Target, the PTS system cellobiose-specific IIA component from Erysipelotrichaceae: MNEVDLTQKIEQRLLMIVAHAGDANAKVFDAIDEYESGDTERAYAILDEAQKELLIAHRSQYELMNEEAQGEEIVPSILMIHAMDICMNAANSIQYTKRLIALLETKK

Starting nanobody, numbered sequentially along the chain: EVQLVESGGGLVQPGRSLTLSCAASGFLFSSYVNGWYRQAPGKQRELVAALLDMIIGYADSVKGRFTISRDNAKNSIYLQMNSLRPEDTALYYCAALDADTPYNYWGQGTQVTVSS

Every structure and outcome here is a computed prediction about the interface, and none is a laboratory measurement.

## Round 1

Q: What happens when the nanobody takes A50M in CDR2 and L97T in CDR3?

A: Predicted affinity falls sharply, and the starting design remains the running best. A50 originally rests against target L15, while L97 grazes target A19. The variant cannot be placed reliably, so its contacts are unknown. Methionine may crowd a space suited to alanine, or threonine may offer too little nonpolar surface.

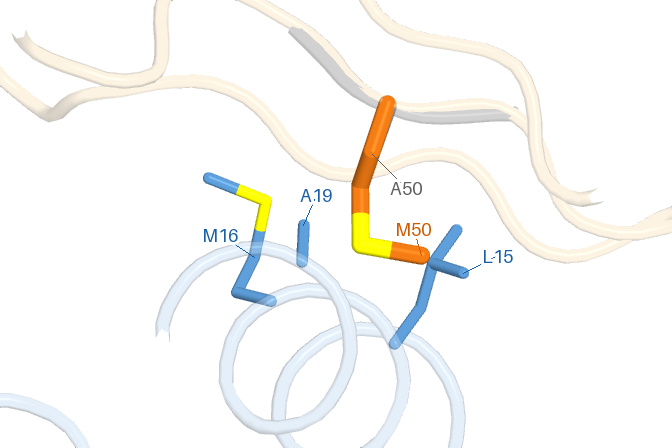
A50M, with the variant laid onto the earlier pose, showing the old side chain in gray, the new in orange and target L15, M16 and A19 in blue. Throughout, dashed lines are the polar contacts of just the one model drawn; the description keeps to bonds found in a majority of the models.

## Round 2

Q: How does the binder respond to I56L in CDR2 with A99S in CDR3?

A: The modelled interaction is about as strong as before, and neither substitution is kept. Both isomers at position 56 only brush target Q12 and L15. Where A99 lies against target H82, serine hydrogen-bonds to it and also meets target I86, yet these contacts bring no evident net benefit.

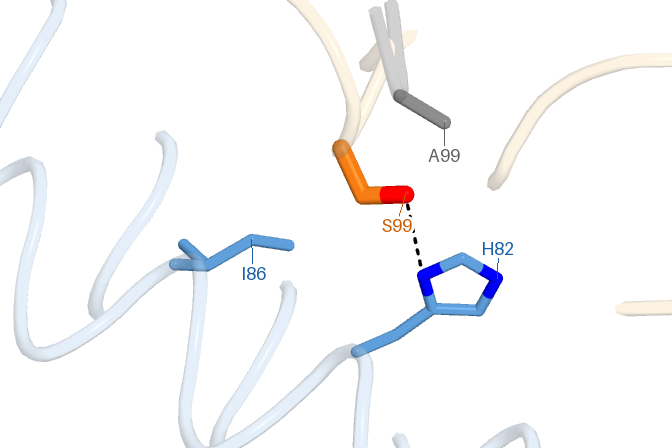
A99S beside target H82 and I86.

## Round 3

Q: What if I56L is paired with Y58F, also in CDR2?

A: Predicted affinity holds steady, so the running best stays. Position 56 again skims target Q12 and L15, and either ring at 58 makes only glancing contact with target M16. Conservative changes at such loosely engaged positions probably alter little that the target encounters.

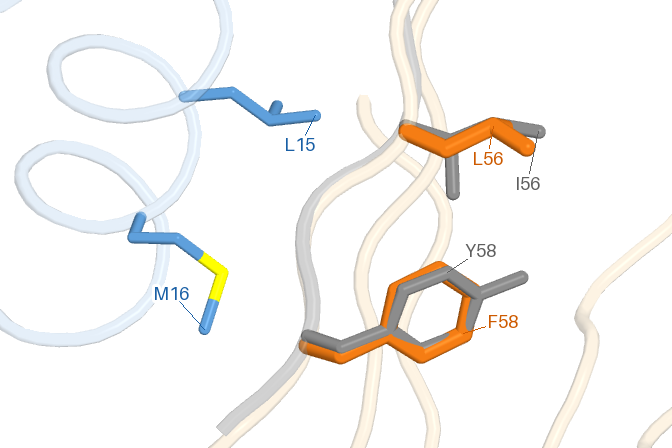
I56L and Y58F with target L15 and M16.

## Round 4

Q: What follows from G57E in CDR2 together with L97N?

A: The modelled interaction gets much weaker, and the pair is dropped. G57 starts in light contact with target L15 and M16, as L97 does with target A19, but the variant has no dependable placement. Both substitutions bring polar groups toward nonpolar surface, which could cost hydration without supplying a bonding partner.

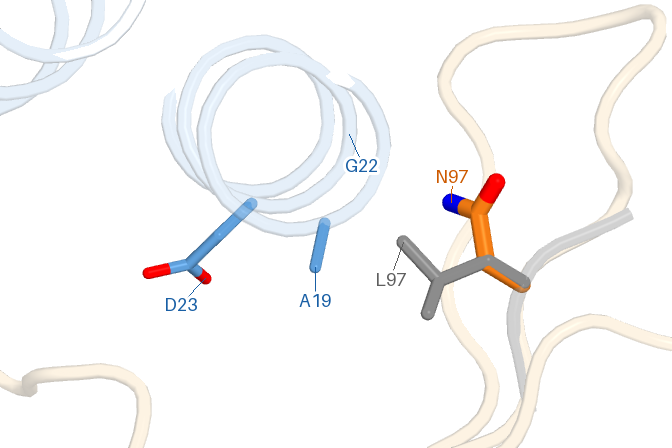
L97N, with the variant laid onto the earlier pose, near target A19, G22 and D23.

## Round 5

Q: How do G57R and the CDR3 substitution N104E fare?

A: They are expected to reduce affinity greatly and are not kept. In the running best, N104 hydrogen-bonds to the backbone of target G22, and G57 borders target L15 and M16. No trustworthy complex emerges for the variant. Charge of either sign may be unwelcome at 57, although a second substitution clouds both tests.

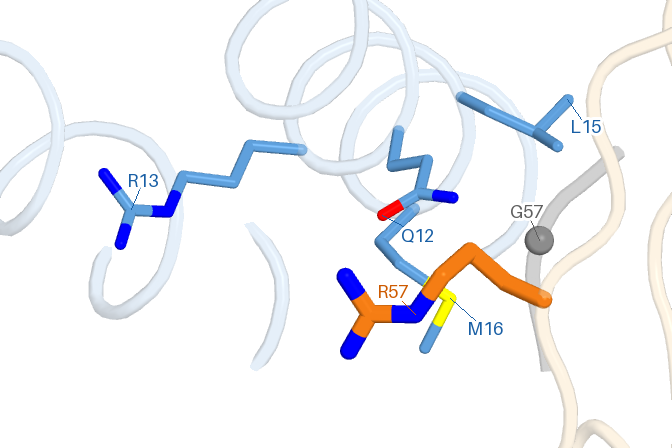
G57R with target Q12, R13, L15 and M16.

## Round 6

Q: What is the effect of the adjacent CDR2 substitutions A50W and L51K?

A: Predicted affinity falls steeply, leaving the running best unchanged. Target L15 originally meets A50 closely and L51 only faintly, and the variant's position is too uncertain to give new contacts. As in round 1, bulk at 50 is a plausible but unisolated cause.

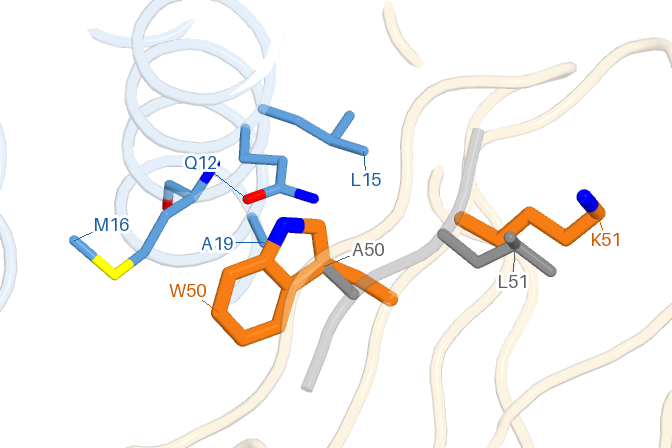
A50W and L51K with target Q12, L15, M16 and A19.

## Round 7

Q: What comes of M54R in CDR2 plus N104T?

A: Predicted affinity rises, and this variant becomes the running best. Neither residue at 54 has a lasting contact with the target. T104 gives up asparagine's hydrogen bond to the backbone of target G22 and merely brushes target G22 and A26. The contacts do not explain the gain, but they suggest that this bond is dispensable.

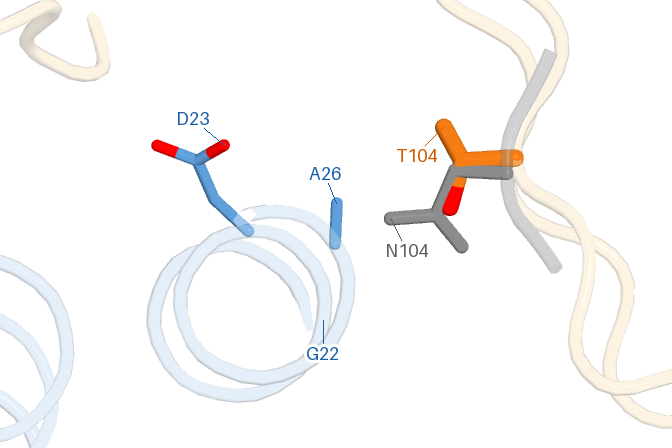
N104T beside target G22, D23 and A26.

## Round 8

Q: With R54 and T104 in place, what do A99L and T104S do in CDR3?

A: The modelled interaction gets much stronger, and both are carried forward. A99 by now only grazes target H82, whereas L99 presses against it and adds a hydrogen bond involving the backbone. S104 retains just a light touch on target A26.

Elsewhere, binder L97, P102 and Y103 gain packing against target A19, N25 and F29 respectively, while binder R45 loses its salt bridge to target D30. Leucine's larger nonpolar surface may help seat the whole loop, though serine could contribute too.

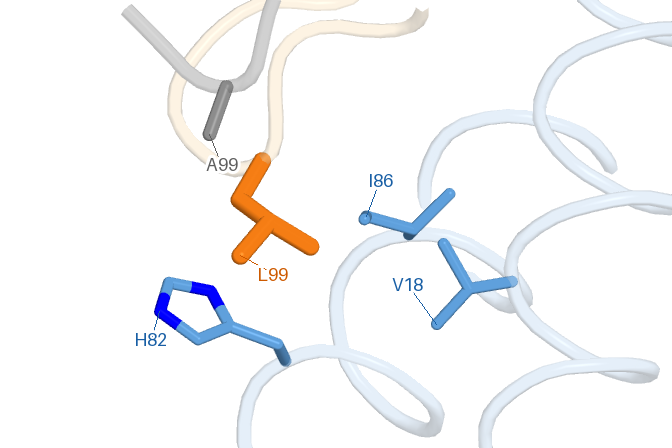
A99L with target V18, H82 and I86.

## Round 9

Q: What happens when CDR3 then takes P102H and S104M?

A: The pair is expected to enhance affinity and joins the running best. Proline lies against target N25, while H102 makes a backbone hydrogen bond with N25, packs against target D85, I86 and N89, and hydrogen-bonds to N89. M104 exchanges serine's faint contact with target A26 for packing over target G22 and D23.

Binder R45 regains its salt bridge to target D30, and binder L97 shifts from target A19 to V18 and I86. Histidine's polar ring plausibly suits its partly polar patch, and flexible methionine can cover the surface a glycine leaves open. Their contributions cannot be separated.

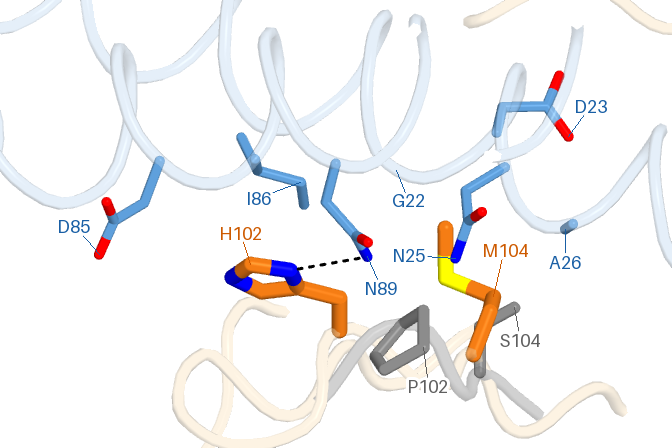
P102H and S104M with target G22, D23, N25, A26, D85, I86 and N89.

## Round 10

Q: How does this running best respond to I56F and L97N?

A: Predicted affinity falls, and both are set aside. F56 skims target Q12 and L15 just as isoleucine does. L97 nestles against target V18, G22 and I86, which asparagine scarcely reaches, and binder V33 loses its packing on target L15. The loss of hydrophobic contact at 97 is the likelier cause.

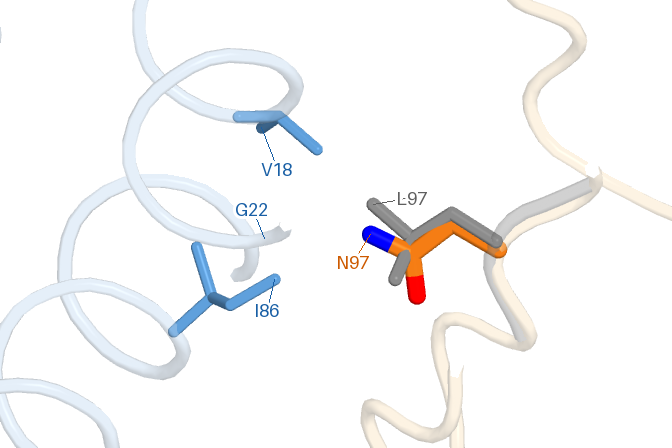
L97N facing target V18, G22 and I86.

## Round 11

Q: What results from I55Y and G57V in CDR2?

A: Predicted affinity is essentially unchanged, so the running best stands. I55 covers target E11, Q12 and L15, but tyrosine keeps only E11. V57 fits against target Q12, L15 and M16, where glycine makes little contact.

Binder L52 gains packing on target L79, and binder I56 and L99 gain backbone hydrogen bonds with target Q12 and H82 respectively. Meanwhile binder V33 and L47 lose packing on target L15 and M16. Gains and losses appear to cancel, and in this pairing 57 accepts a modest nonpolar side chain.

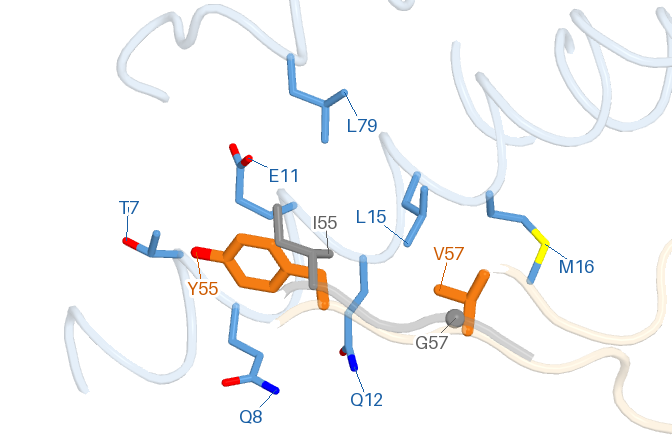
I55Y and G57V with target T7, Q8, E11, Q12, L15, M16 and L79.

## Round 12

Q: What about L51I in CDR2 with D100S in CDR3?

A: The modelled interaction stays at about the same strength, and neither is adopted. Position 51 still grazes target L15, while S100 loses aspartate's slight contact with target H82. Binder L52 and I55 no longer pack against target L15 and Q12 respectively, apparently at little cost.

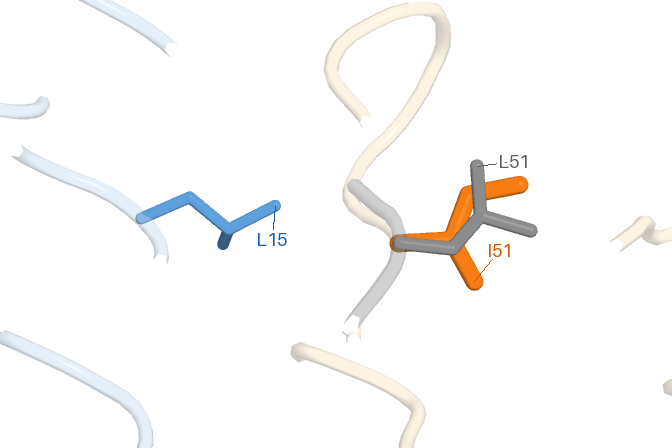
L51I near target L15.

## Round 13

Q: How do L51R and the CDR3 substitution Y103F compare with the running best?

A: They leave predicted affinity about level and are not retained. R51 touches target L15 as lightly as leucine does. F103 loses tyrosine's packing on target F29, and binder L52 loses its packing on target L15. Tolerance of a positive charge at 51 points toward A50W as the problem in round 6, although the surrounding design differs.

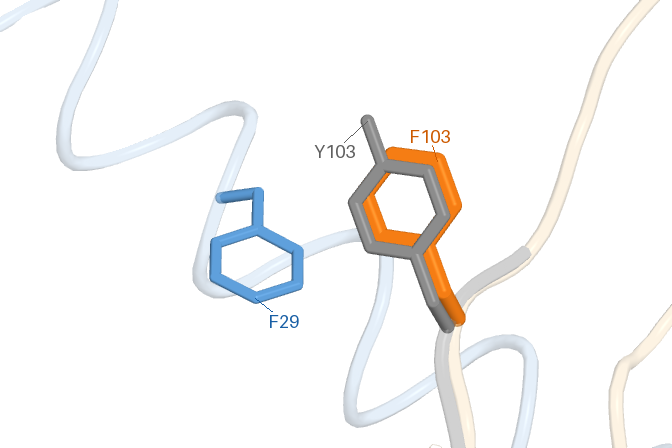
Y103F and target F29.

## Round 14

Q: What do D100H and H102Y change in CDR3?

A: Predicted affinity hardly moves, and the running best is retained. H100 lacks aspartate's marginal contact with target H82. Y102 preserves the backbone bond with target N25 and the packing on target D85, I86 and N89, but hydrogen-bonds to H82 instead of N89. Binder I55 loses its packing on target Q12. Either hydrogen-bonding ring seems to serve at 102.

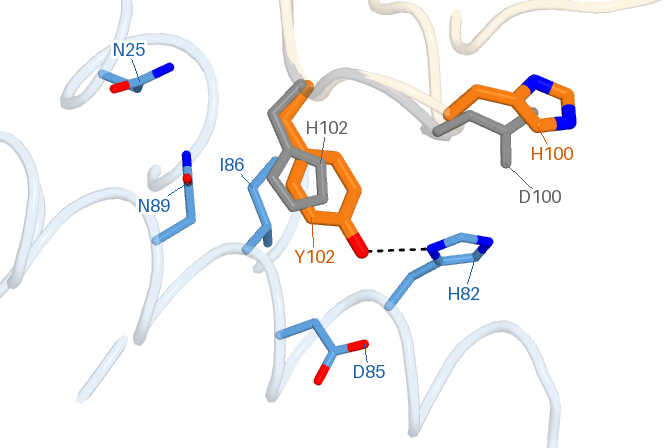
H102Y and D100H with target N25, H82, D85, I86 and N89.

## Round 15

Q: What is the outcome of L97H with M104P?

A: The modelled interaction gets far weaker, and the variant is discarded. Of leucine's target partners V18, G22 and I86, histidine keeps only I86. P104 meets target A26 and F29 in place of G22 and D23.

Binder H102 loses its hydrogen bond to target N89, binder I55 loses packing on target Q12, and binder V33 moves from target L15 to V18. Binder R45 also comes close to the like charge of target K27. A polar ring at 97 and a constrained backbone at 104 may together unseat the loop.

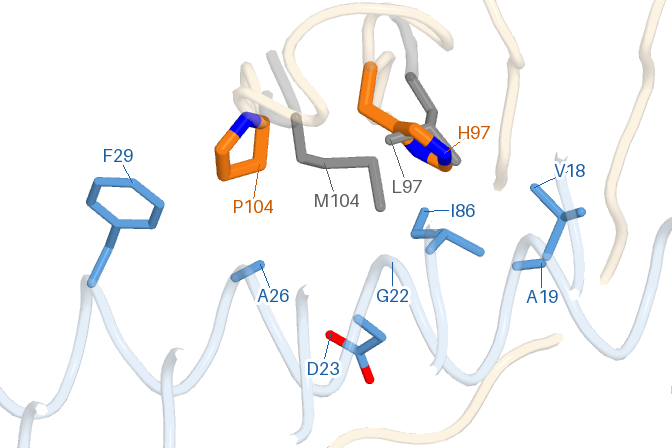
M104P and L97H with target V18, A19, G22, D23, A26, F29 and I86.

## Round 16

Q: How does CDR2 respond to I56R and Y58W?

A: No appreciable change in affinity is expected, so neither is kept. R56 still only skims target Q12 and L15, and W58 adds a faint contact with Q12 to the one with target M16. Binder V33 loses packing on target L15. Both substituted positions seem peripheral enough to accommodate larger residues.

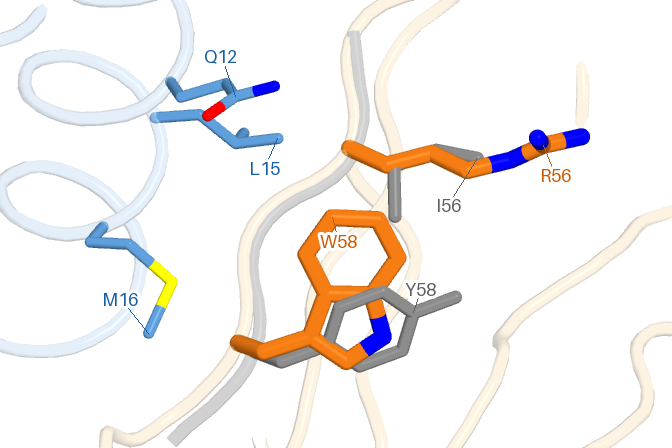
I56R and Y58W with target Q12, L15 and M16.

## Round 17

Q: What happens when L51Y accompanies Y103F?

A: Predicted affinity is much the same, and the running best holds. Y51, like leucine, just brushes target L15. F103 again has no lasting contact with target F29, and binder V33 loses packing on target L15. Together with round 13, this suggests that the F29 contact contributes little.

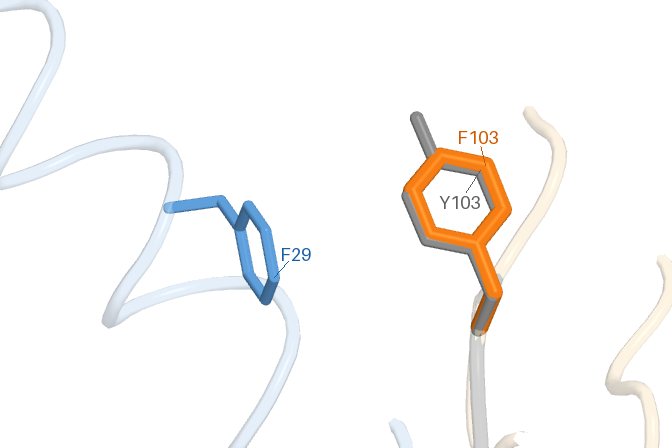
Y103F shown with target F29.

## What the predictions favor

The overall best is the round 9 design, which carries M54R, A99L, P102H and N104M and has far higher predicted affinity than the start: EVQLVESGGGLVQPGRSLTLSCAASGFLFSSYVNGWYRQAPGKQRELVAALLDRIIGYADSVKGRFTISRDNAKNSIYLQMNSLRPEDTALYYCAALDLDTHYMYWGQGTQVTVSS

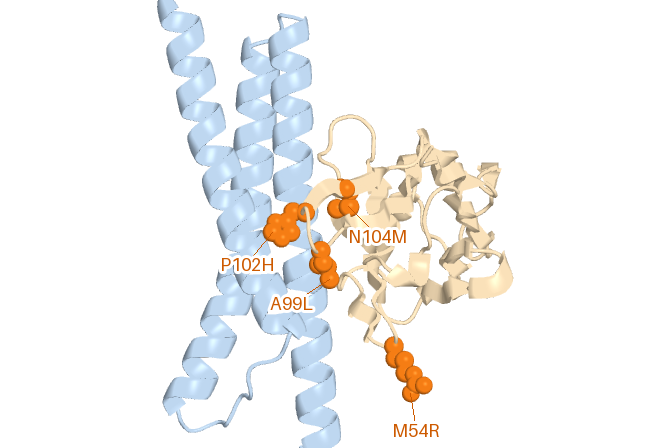
The whole final complex, with the target pale blue, the binder pale orange and side chains that differ from the start as orange spheres.

Against this helical surface, the predictions favor a closely packed CDR3. That means leucine at 97 on target V18, G22 and I86, leucine at 99 on target H82, a hydrogen-bonding ring at 102 beside target D85, I86 and N89, and methionine at 104 over target G22 and D23. These preferences are inferred from paired substitutions.

The framework supplies contacts whose alternatives are untested. Binder Y37 hydrogen-bonds to the backbone of target A19, and positively charged R45 pairs with target D23 and D30. Binder L47 covers target M16, A19 and H20, while W106 lies on target D23 and A26. Nonpolar binder residues V33, A50, L52 and I55 gather around target L15.

Binder positions 51, 56, 58 and 100 appear permissive, and 103 accepts phenylalanine. The predictions favor keeping 50 small and 57 uncharged, and avoiding polar residues at 97 and, more tentatively, proline or glutamate at 104.